# Tuning a nanobody against a TfoX C-terminal domain-containing protein

The target, a TfoX C-terminal domain-containing protein: MSQLTNLPNIGKILEKQLNTVGIKTIEDLKEIGSKEAWLKIREIDDSACYNRLCGLEGAIQNIRWFDLSDKDKKDLKDFYQFCK

The starting nanobody, numbered sequentially along its chain: QVQLQESGGGLVQAGGSLRLSCAASGSIDGIIIVGWYRQAPGKLRELVAAIYYTGFAFYADSVKGRFTISRDNAKNTVYLQMNSLKAEDTAVYYCNALQSTSTESTNYWGQGTQVTVSS

However plausible they seem, all structures and binding outcomes here are computed, not measured.

## CDR2 and CDR3

Q: Binder Ala50 rests against target Phe82, while in CDR3 Ser102 grazes target Lys74 and Thr103 has no lasting contact. True or false: A50P, S102I and T103E together are predicted to favor binding.

A: True, and this candidate becomes the current lead. Pro50 still meets target Phe82, and neither Ile102 nor Glu103 engages steadily. Binder Tyr52 gains packing against target Phe79, so proline may adjust CDR2, though no single substitution can be credited.

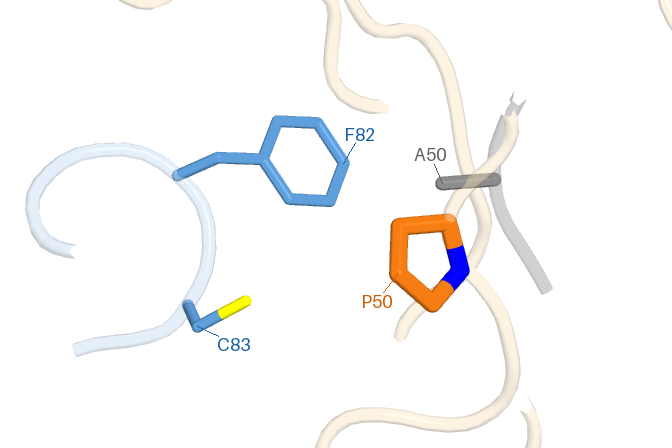
A50P beside target Phe82 and Cys83, with the old side chain gray, the new one orange and target residues blue. The close-ups each come from a single predicted structure, whose polar contacts are dashed; a bond that most other predictions lack is treated as absent in the text.

Q: Binder Pro50 meets target Phe82, Glu103 has no steady partner, and Asn107 hydrogen-bonds to the backbone of target Gln81. Good or bad for predicted binding: P50A, E103T and N107L?

A: Bad. Ala50 and Leu107 both touch target Phe82, but the backbone bond is gone, and binder Leu47 leaves target Phe82 and Cys83. Either loss could contribute.

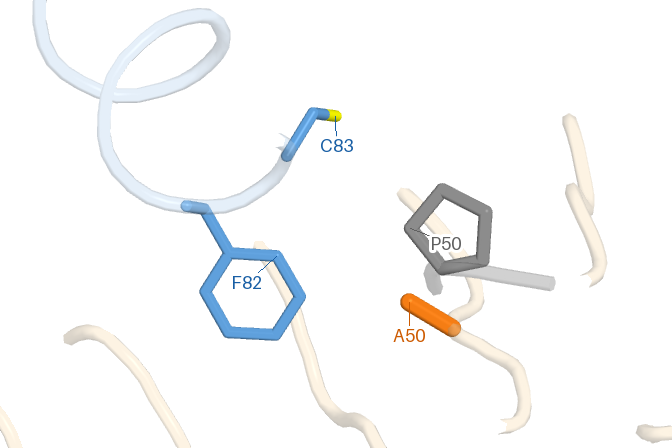
P50A near target Phe82 and Cys83.

Q: Binder Tyr52 hydrogen-bonds to target Lys35 and Asp75 and lies against Phe79. Is the Y52R variant predicted to bind more strongly?

A: No, it appears to bind far more weakly, with no reliable placement on the target. Arginine may bring unwelcome positive charge beside target Lys35.

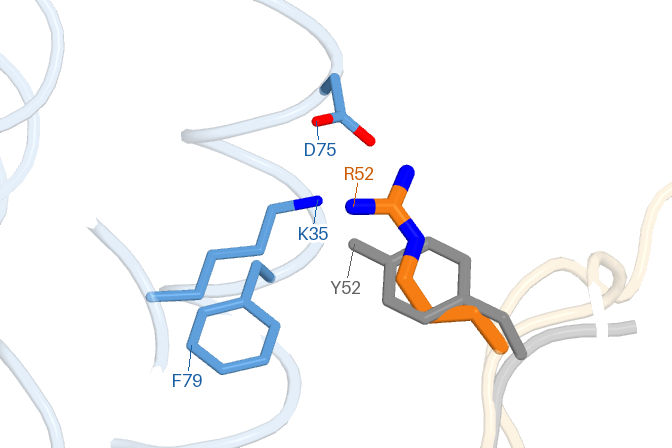
Y52R overlaid on the earlier pose, with target Lys35, Asp75 and Phe79.

Q: Y52F removes only the hydroxyl that reaches target Lys35 and Asp75. Would you kindly say whether it is predicted to improve on the current lead?

A: No, a step backward. Phe52 keeps contact with target Lys35 and Phe79 but forms neither hydrogen bond, suggesting that the hydroxyl is useful in this pose.

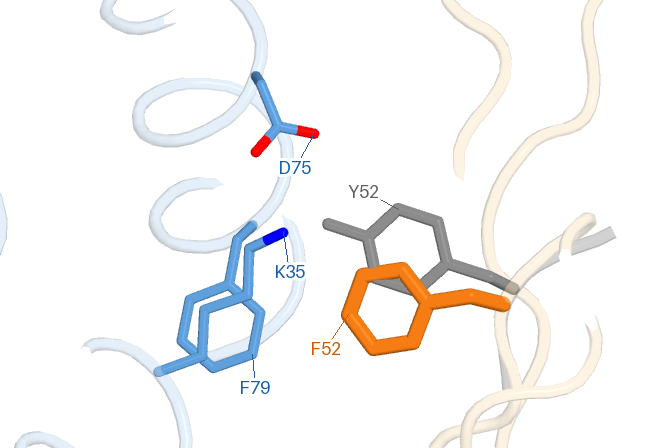
Y52F with target Lys35, Asp75 and Phe79.

Q: In CDR3, Leu98 covers target Asp78, Gln81 and Phe82, while binder Ser100 and Ser105 hydrogen-bond to target Lys74 and Asp78. True or false: L98I, S100P and S105D are expected to favor binding.

A: False; they are expected to disfavor it strongly, and no convincing complex emerges. Both hydroxyls disappear, and Asp105 may repel target Asp78, but the effects cannot be separated.

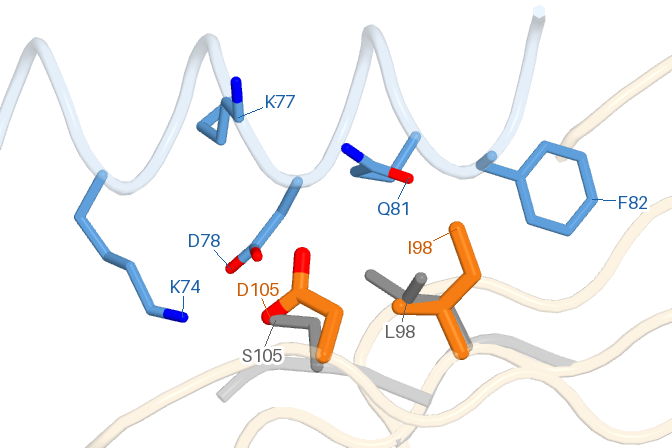
L98I and S105D overlaid on the earlier pose, with target Lys74, Asp78, Gln81 and Phe82.

Q: Y52H puts a smaller ring where tyrosine meets target Lys35, Asp75 and Phe79. Good or bad for modelled binding?

A: Very bad, and the binder's position becomes uncertain. Histidine perhaps offers neither tyrosine's reach nor enough nonpolar surface for target Phe79.

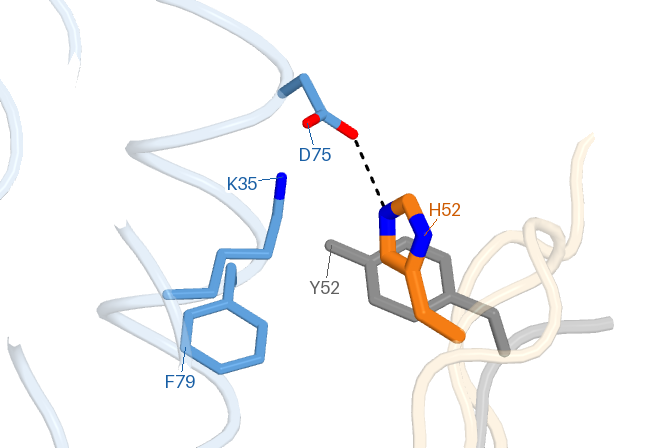
Y52H with target Lys35, Asp75 and Phe79.

Q: Further along CDR2, Phe58 leans on target Lys35, Leu39 and Phe79. Is the F58I variant predicted to bind more strongly?

A: Yes, it appears to, and it becomes the current lead. Ile58 keeps those partners and adds target Glu36, while binder Leu47 trades target Phe82 for Leu39. A compact, branched hydrophobic side chain may fit this helical surface better than a flat ring.

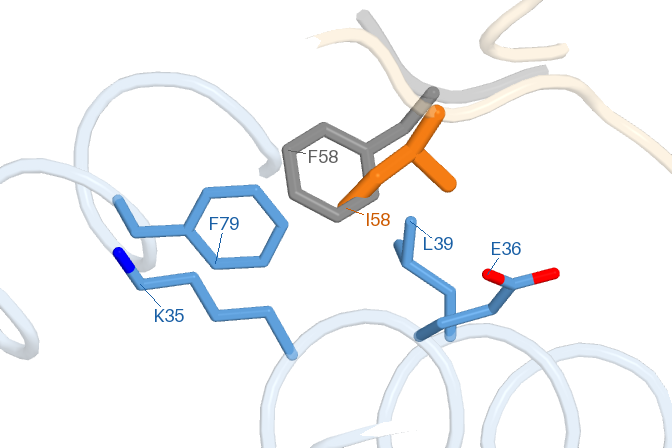
F58I among target Lys35, Glu36, Leu39 and Phe79.

## Around target Phe82

Q: Binder Pro50 still sits against target Phe82. Could you tell me whether P50A alone is predicted to be an improvement?

A: No, a large step backward. Ala50 also touches target Phe82, and binder Leu47 regains it, so the contacts do not explain the drop. Proline's benefit may depend on the surrounding residues.

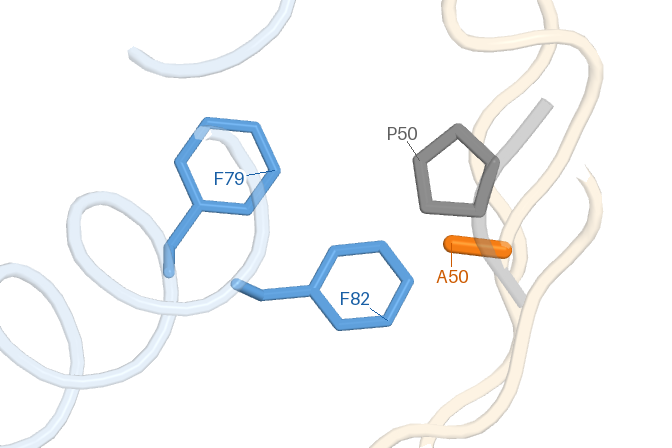
P50A beside target Phe79 and Phe82.

Q: Binder Gly35, in CDR1, only brushes target Phe82. True or false: G35A is predicted to favor binding.

A: False; predicted binding suffers badly, with no dependable pose. Even one methyl group may crowd the space that the target's ring occupies. A faint contact does not always mean there is room to grow.

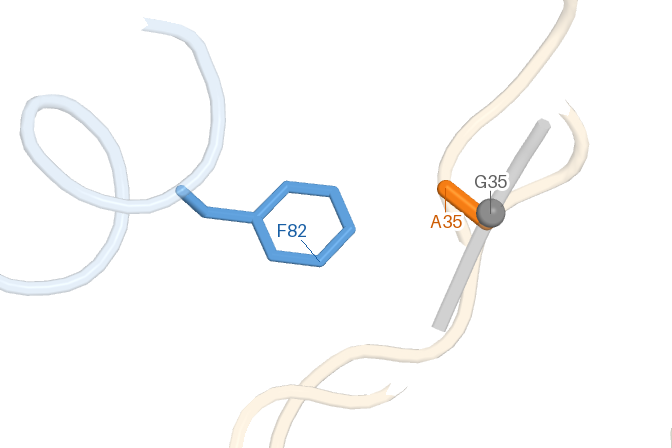
G35A next to target Phe82.

Q: Binder Ile58 meets target Lys35, Glu36, Leu39 and Phe79. Binder Leu98 covers target Asp78, Gln81 and Phe82, and binder Asn107 bonds to that glutamine's backbone. Good or bad for predicted binding: I58R, L98R and N107T?

A: Very bad; the model finds no trustworthy arrangement. Burying charged arginines against hydrophobic side chains is probably costly, although Thr107 could share the blame.

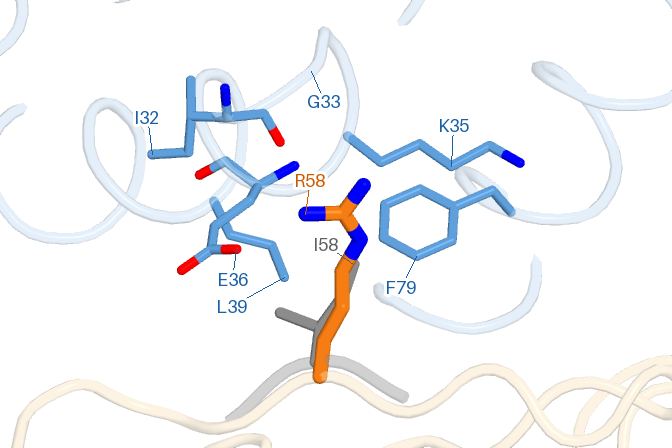
I58R overlaid on the earlier pose, with target Lys35, Glu36, Leu39 and Phe79.

## CDR3's polar residues and the neighboring loop

Q: Binder Thr106 makes no sustained contact with the target. Is the T106V variant predicted to bind more strongly?

A: No, it appears comparable and is not kept. Val106 also stays clear of the target, which probably explains why exchanging a hydroxyl for a methyl matters little.

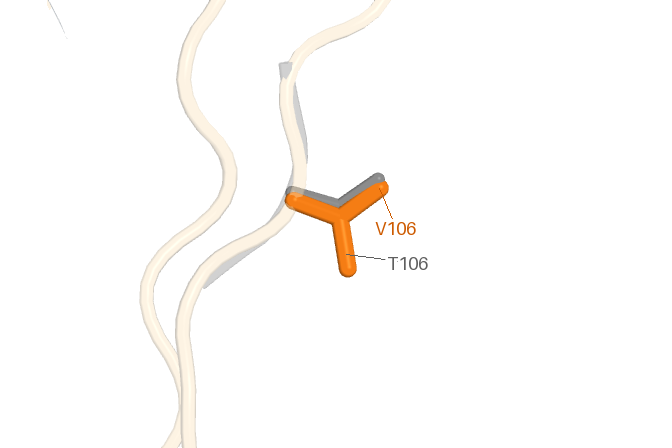
T106V, with no target residue near enough to draw.

Q: Binder Tyr52 now hydrogen-bonds to target Lys35 and touches Phe79. Binder Phe56 grazes that lysine, and Ser100 bonds to target Lys74 and Asp78. Would you kindly say whether Y52D, F56M and S100G are predicted to improve on the current lead?

A: No, a large step backward. Asp52 forms a salt bridge with target Lys35, which Met56 also contacts, but lies near the like charge of target Asp75. Gly100 disengages, and binder Thr101 and Ser105 lose their bonds to target Lys74. Repulsion and lost contacts plausibly outweigh the salt bridge.

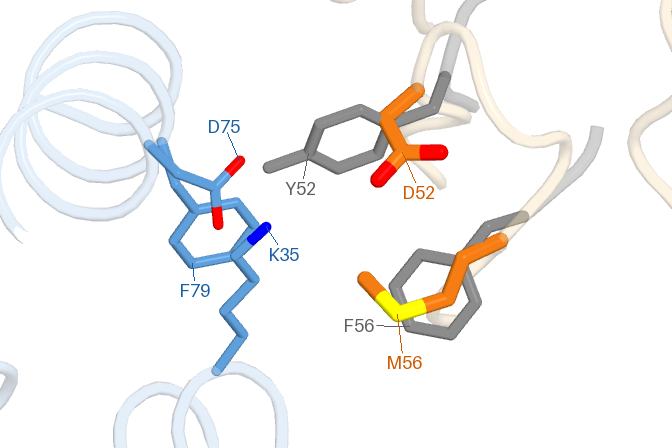
Y52D and F56M with target Lys35, Asp75 and Phe79.

Q: S100F changes only the serine that bonds to target Lys74 and Asp78. True or false: it is expected to favor binding.

A: False; it is expected to weaken binding sharply, leaving no credible pose. A bulky ring cannot replace the hydroxyl's hydrogen bonds and probably fits poorly between these charged residues.

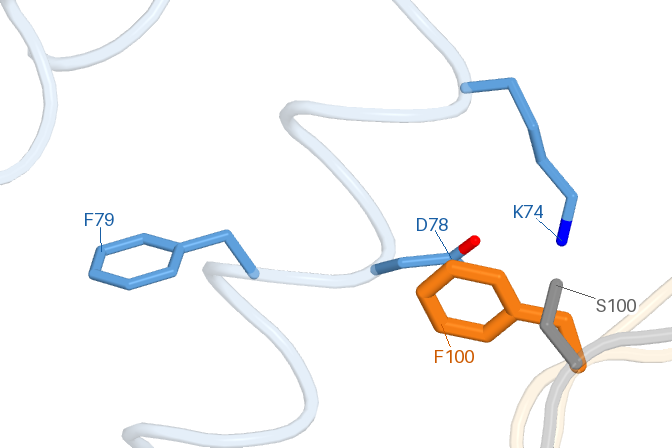
S100F overlaid on the earlier pose, with target Lys74, Asp78 and Phe79.

Q: Binder Pro50 presses on target Phe82, Ala97 skims the same ring, and Ser100 bonds to target Lys74 and Asp78. Good or bad for computed binding: P50Q, A97L and S100R?

A: Very bad, and no clear docking arrangement results. All three side chains grow, so crowding is a reasonable guess, even though arginine could in principle pair with target Asp78.

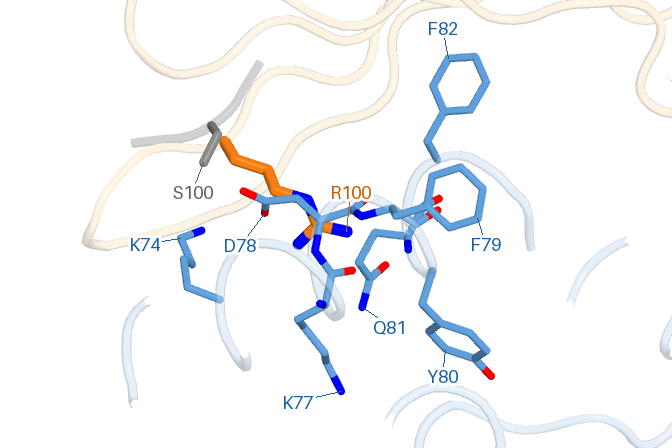
S100R overlaid on the earlier pose, near target Lys74, Lys77 and Asp78.

## CDR2 and the helix bearing target Lys35 and Glu36

Q: Binder Pro50 contacts target Phe82, Ile102 has no steady partner, and Tyr52 bonds to target Lys35 while resting on Phe79. Is the variant with P50A, Y52L and I102S predicted to bind more strongly?

A: Yes, it appears to, and it becomes the current lead. The binder repositions, with Leu52 nestling against target Lys35, Glu36 and Phe79. Binder Thr54 gains a hydrogen bond to target Glu36, which Phe56 also meets. Ala50 only brushes target Phe82, as Ser102 does target Lys71. The new pose may explain why losing proline and the tyrosine hydroxyl, each costly before, is now tolerated, but the credit belongs to the combination.

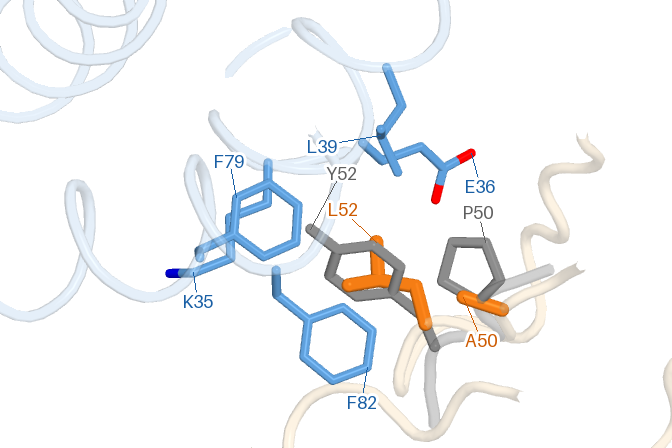
Y52L and P50A, the old binder overlaid on the new pose, with target Lys35, Glu36, Phe79 and Phe82.

Q: Binder Thr54 bonds to target Glu36, Ala97 grazes target Phe82, and Ser100 now bonds to target Asp75. Could you tell me whether T54Y, A97G and S100Y are predicted to be an improvement?

A: No, a large step backward, without a reliable complex. Tyrosines retain hydroxyls but hold them much farther out, probably beyond where these bonds can form. Gly97 might also loosen CDR3.

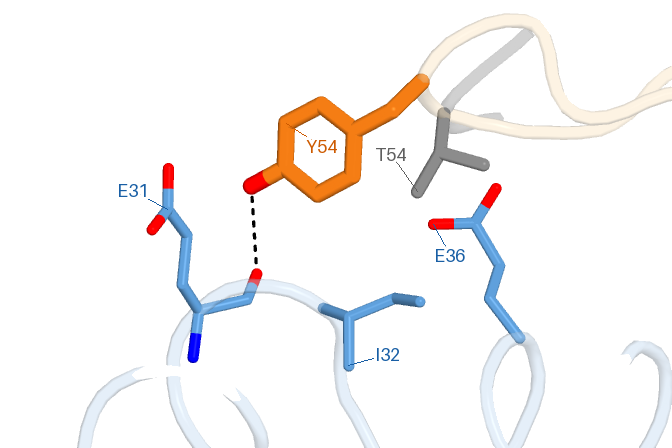
T54Y near target Glu31, Ile32 and Glu36.

Q: Binder Ile32, in CDR1, touches target Lys35. Binder Leu52 meets target Lys35, Glu36 and Phe79, and binder Thr54 bonds to that glutamate. True or false: I32A, L52F and T54P are predicted to favor binding.

A: False; they are predicted to disfavor it greatly. The binder moves, with Ala32 skimming target Asp78, Pro54 disengaged, and Phe52 against target Phe79 and Phe82. Framework Tyr37 loses its bond to the backbone of target Phe82. Losing that bond and the one to target Glu36 probably contributes.

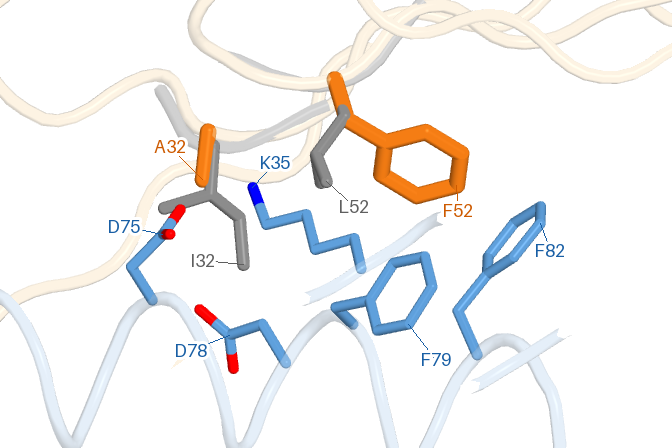
L52F and I32A, the old binder overlaid on the new pose, with target Lys35, Asp78, Phe79 and Phe82.

Q: Binder Thr54 bonds to target Glu36, Asn96 adjoins target Phe82, and Phe56 spans target Glu36, Leu39 and Lys40. Good or bad for predicted binding: T54H, F56Y and N96M?

A: Very bad, and the binder cannot be placed with confidence. Larger side chains may disturb a close fit, including the bond to target Glu36, but no single cause is isolated.

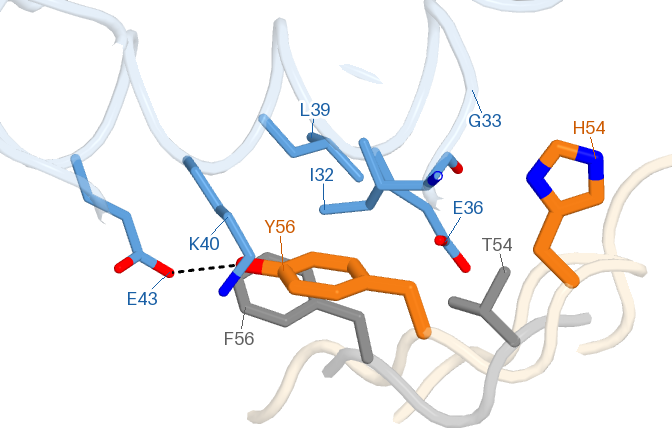
F56Y and T54H near target Glu36, Leu39 and Lys40.

Q: Binder Leu52 meets target Lys35, Glu36 and Phe79. In CDR3, Asn96 touches target Phe82, and Leu98 covers target Asp78, Phe79 and Phe82. Is the variant with L52Y, N96V and L98W predicted to bind more strongly?

A: No, it appears to bind more weakly. In an altered pose, Tyr52 hydrogen-bonds to target Asp75, Trp98 bonds to target Asp78, and Val96 touches target Phe82. However, binder Thr54 releases target Glu36 and binder Ile32 leaves target Lys35. The new bonds apparently do not repay those losses.

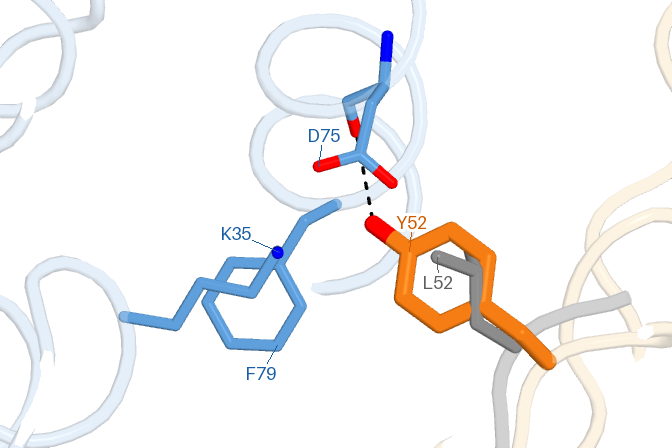
L52Y, the old binder overlaid on the new pose, with target Lys35, Asp75 and Phe79.

## The whole interface

The best design carries Y52L, F58I and T103E and is predicted to bind far better than the starting nanobody: QVQLQESGGGLVQAGGSLRLSCAASGSIDGIIIVGWYRQAPGKLRELVAAILYTGFAIYADSVKGRFTISRDNAKNTVYLQMNSLKAEDTAVYYCNALQSTSEESTNYWGQGTQVTVSS

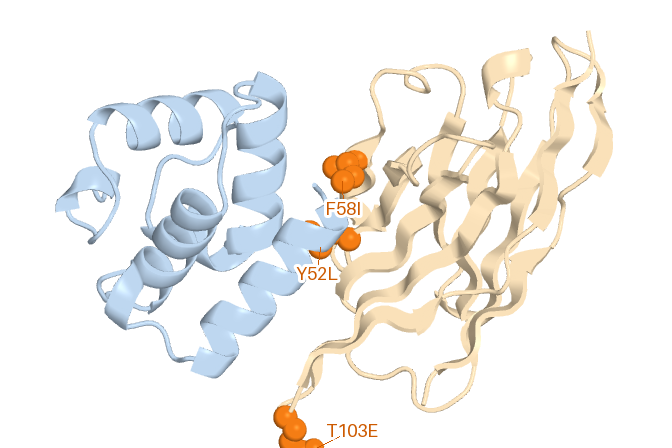
The final complex, with the target pale blue, the binder pale orange and side chains that differ from the start as orange spheres.

The predictions favor a snug, largely hydrophobic surround for target Phe79 and Phe82, built from binder Ile33, Tyr37, Asn96 and Leu98. Tyr37 also bonds to the target backbone, framework Leu47 meets target Cys83, and binder position 35 does better as glycine than as alanine.

In CDR2, they favor branched hydrophobic side chains: Ile58 against target Leu39 and Cys83, and Leu52 against target Lys35, Glu36 and Phe79, with binder Phe56 alongside. Positions 50 and 52 are best judged together, since proline and tyrosine suit the earlier pose, while alanine and leucine appear in the final one.

The target's acidic residues appear to want small hydroxyl-bearing partners: binder Thr54 for target Glu36, Ser100 for target Asp75, and Ser105 for target Asp78. Every candidate replacing one of these fares much worse, though only Ser100 is changed alone. The predictions argue against bulk at 54 and 100, charge at 52, 58 and 98, and crowding around target Phe82, bearing in mind that much of this evidence comes from combined substitutions.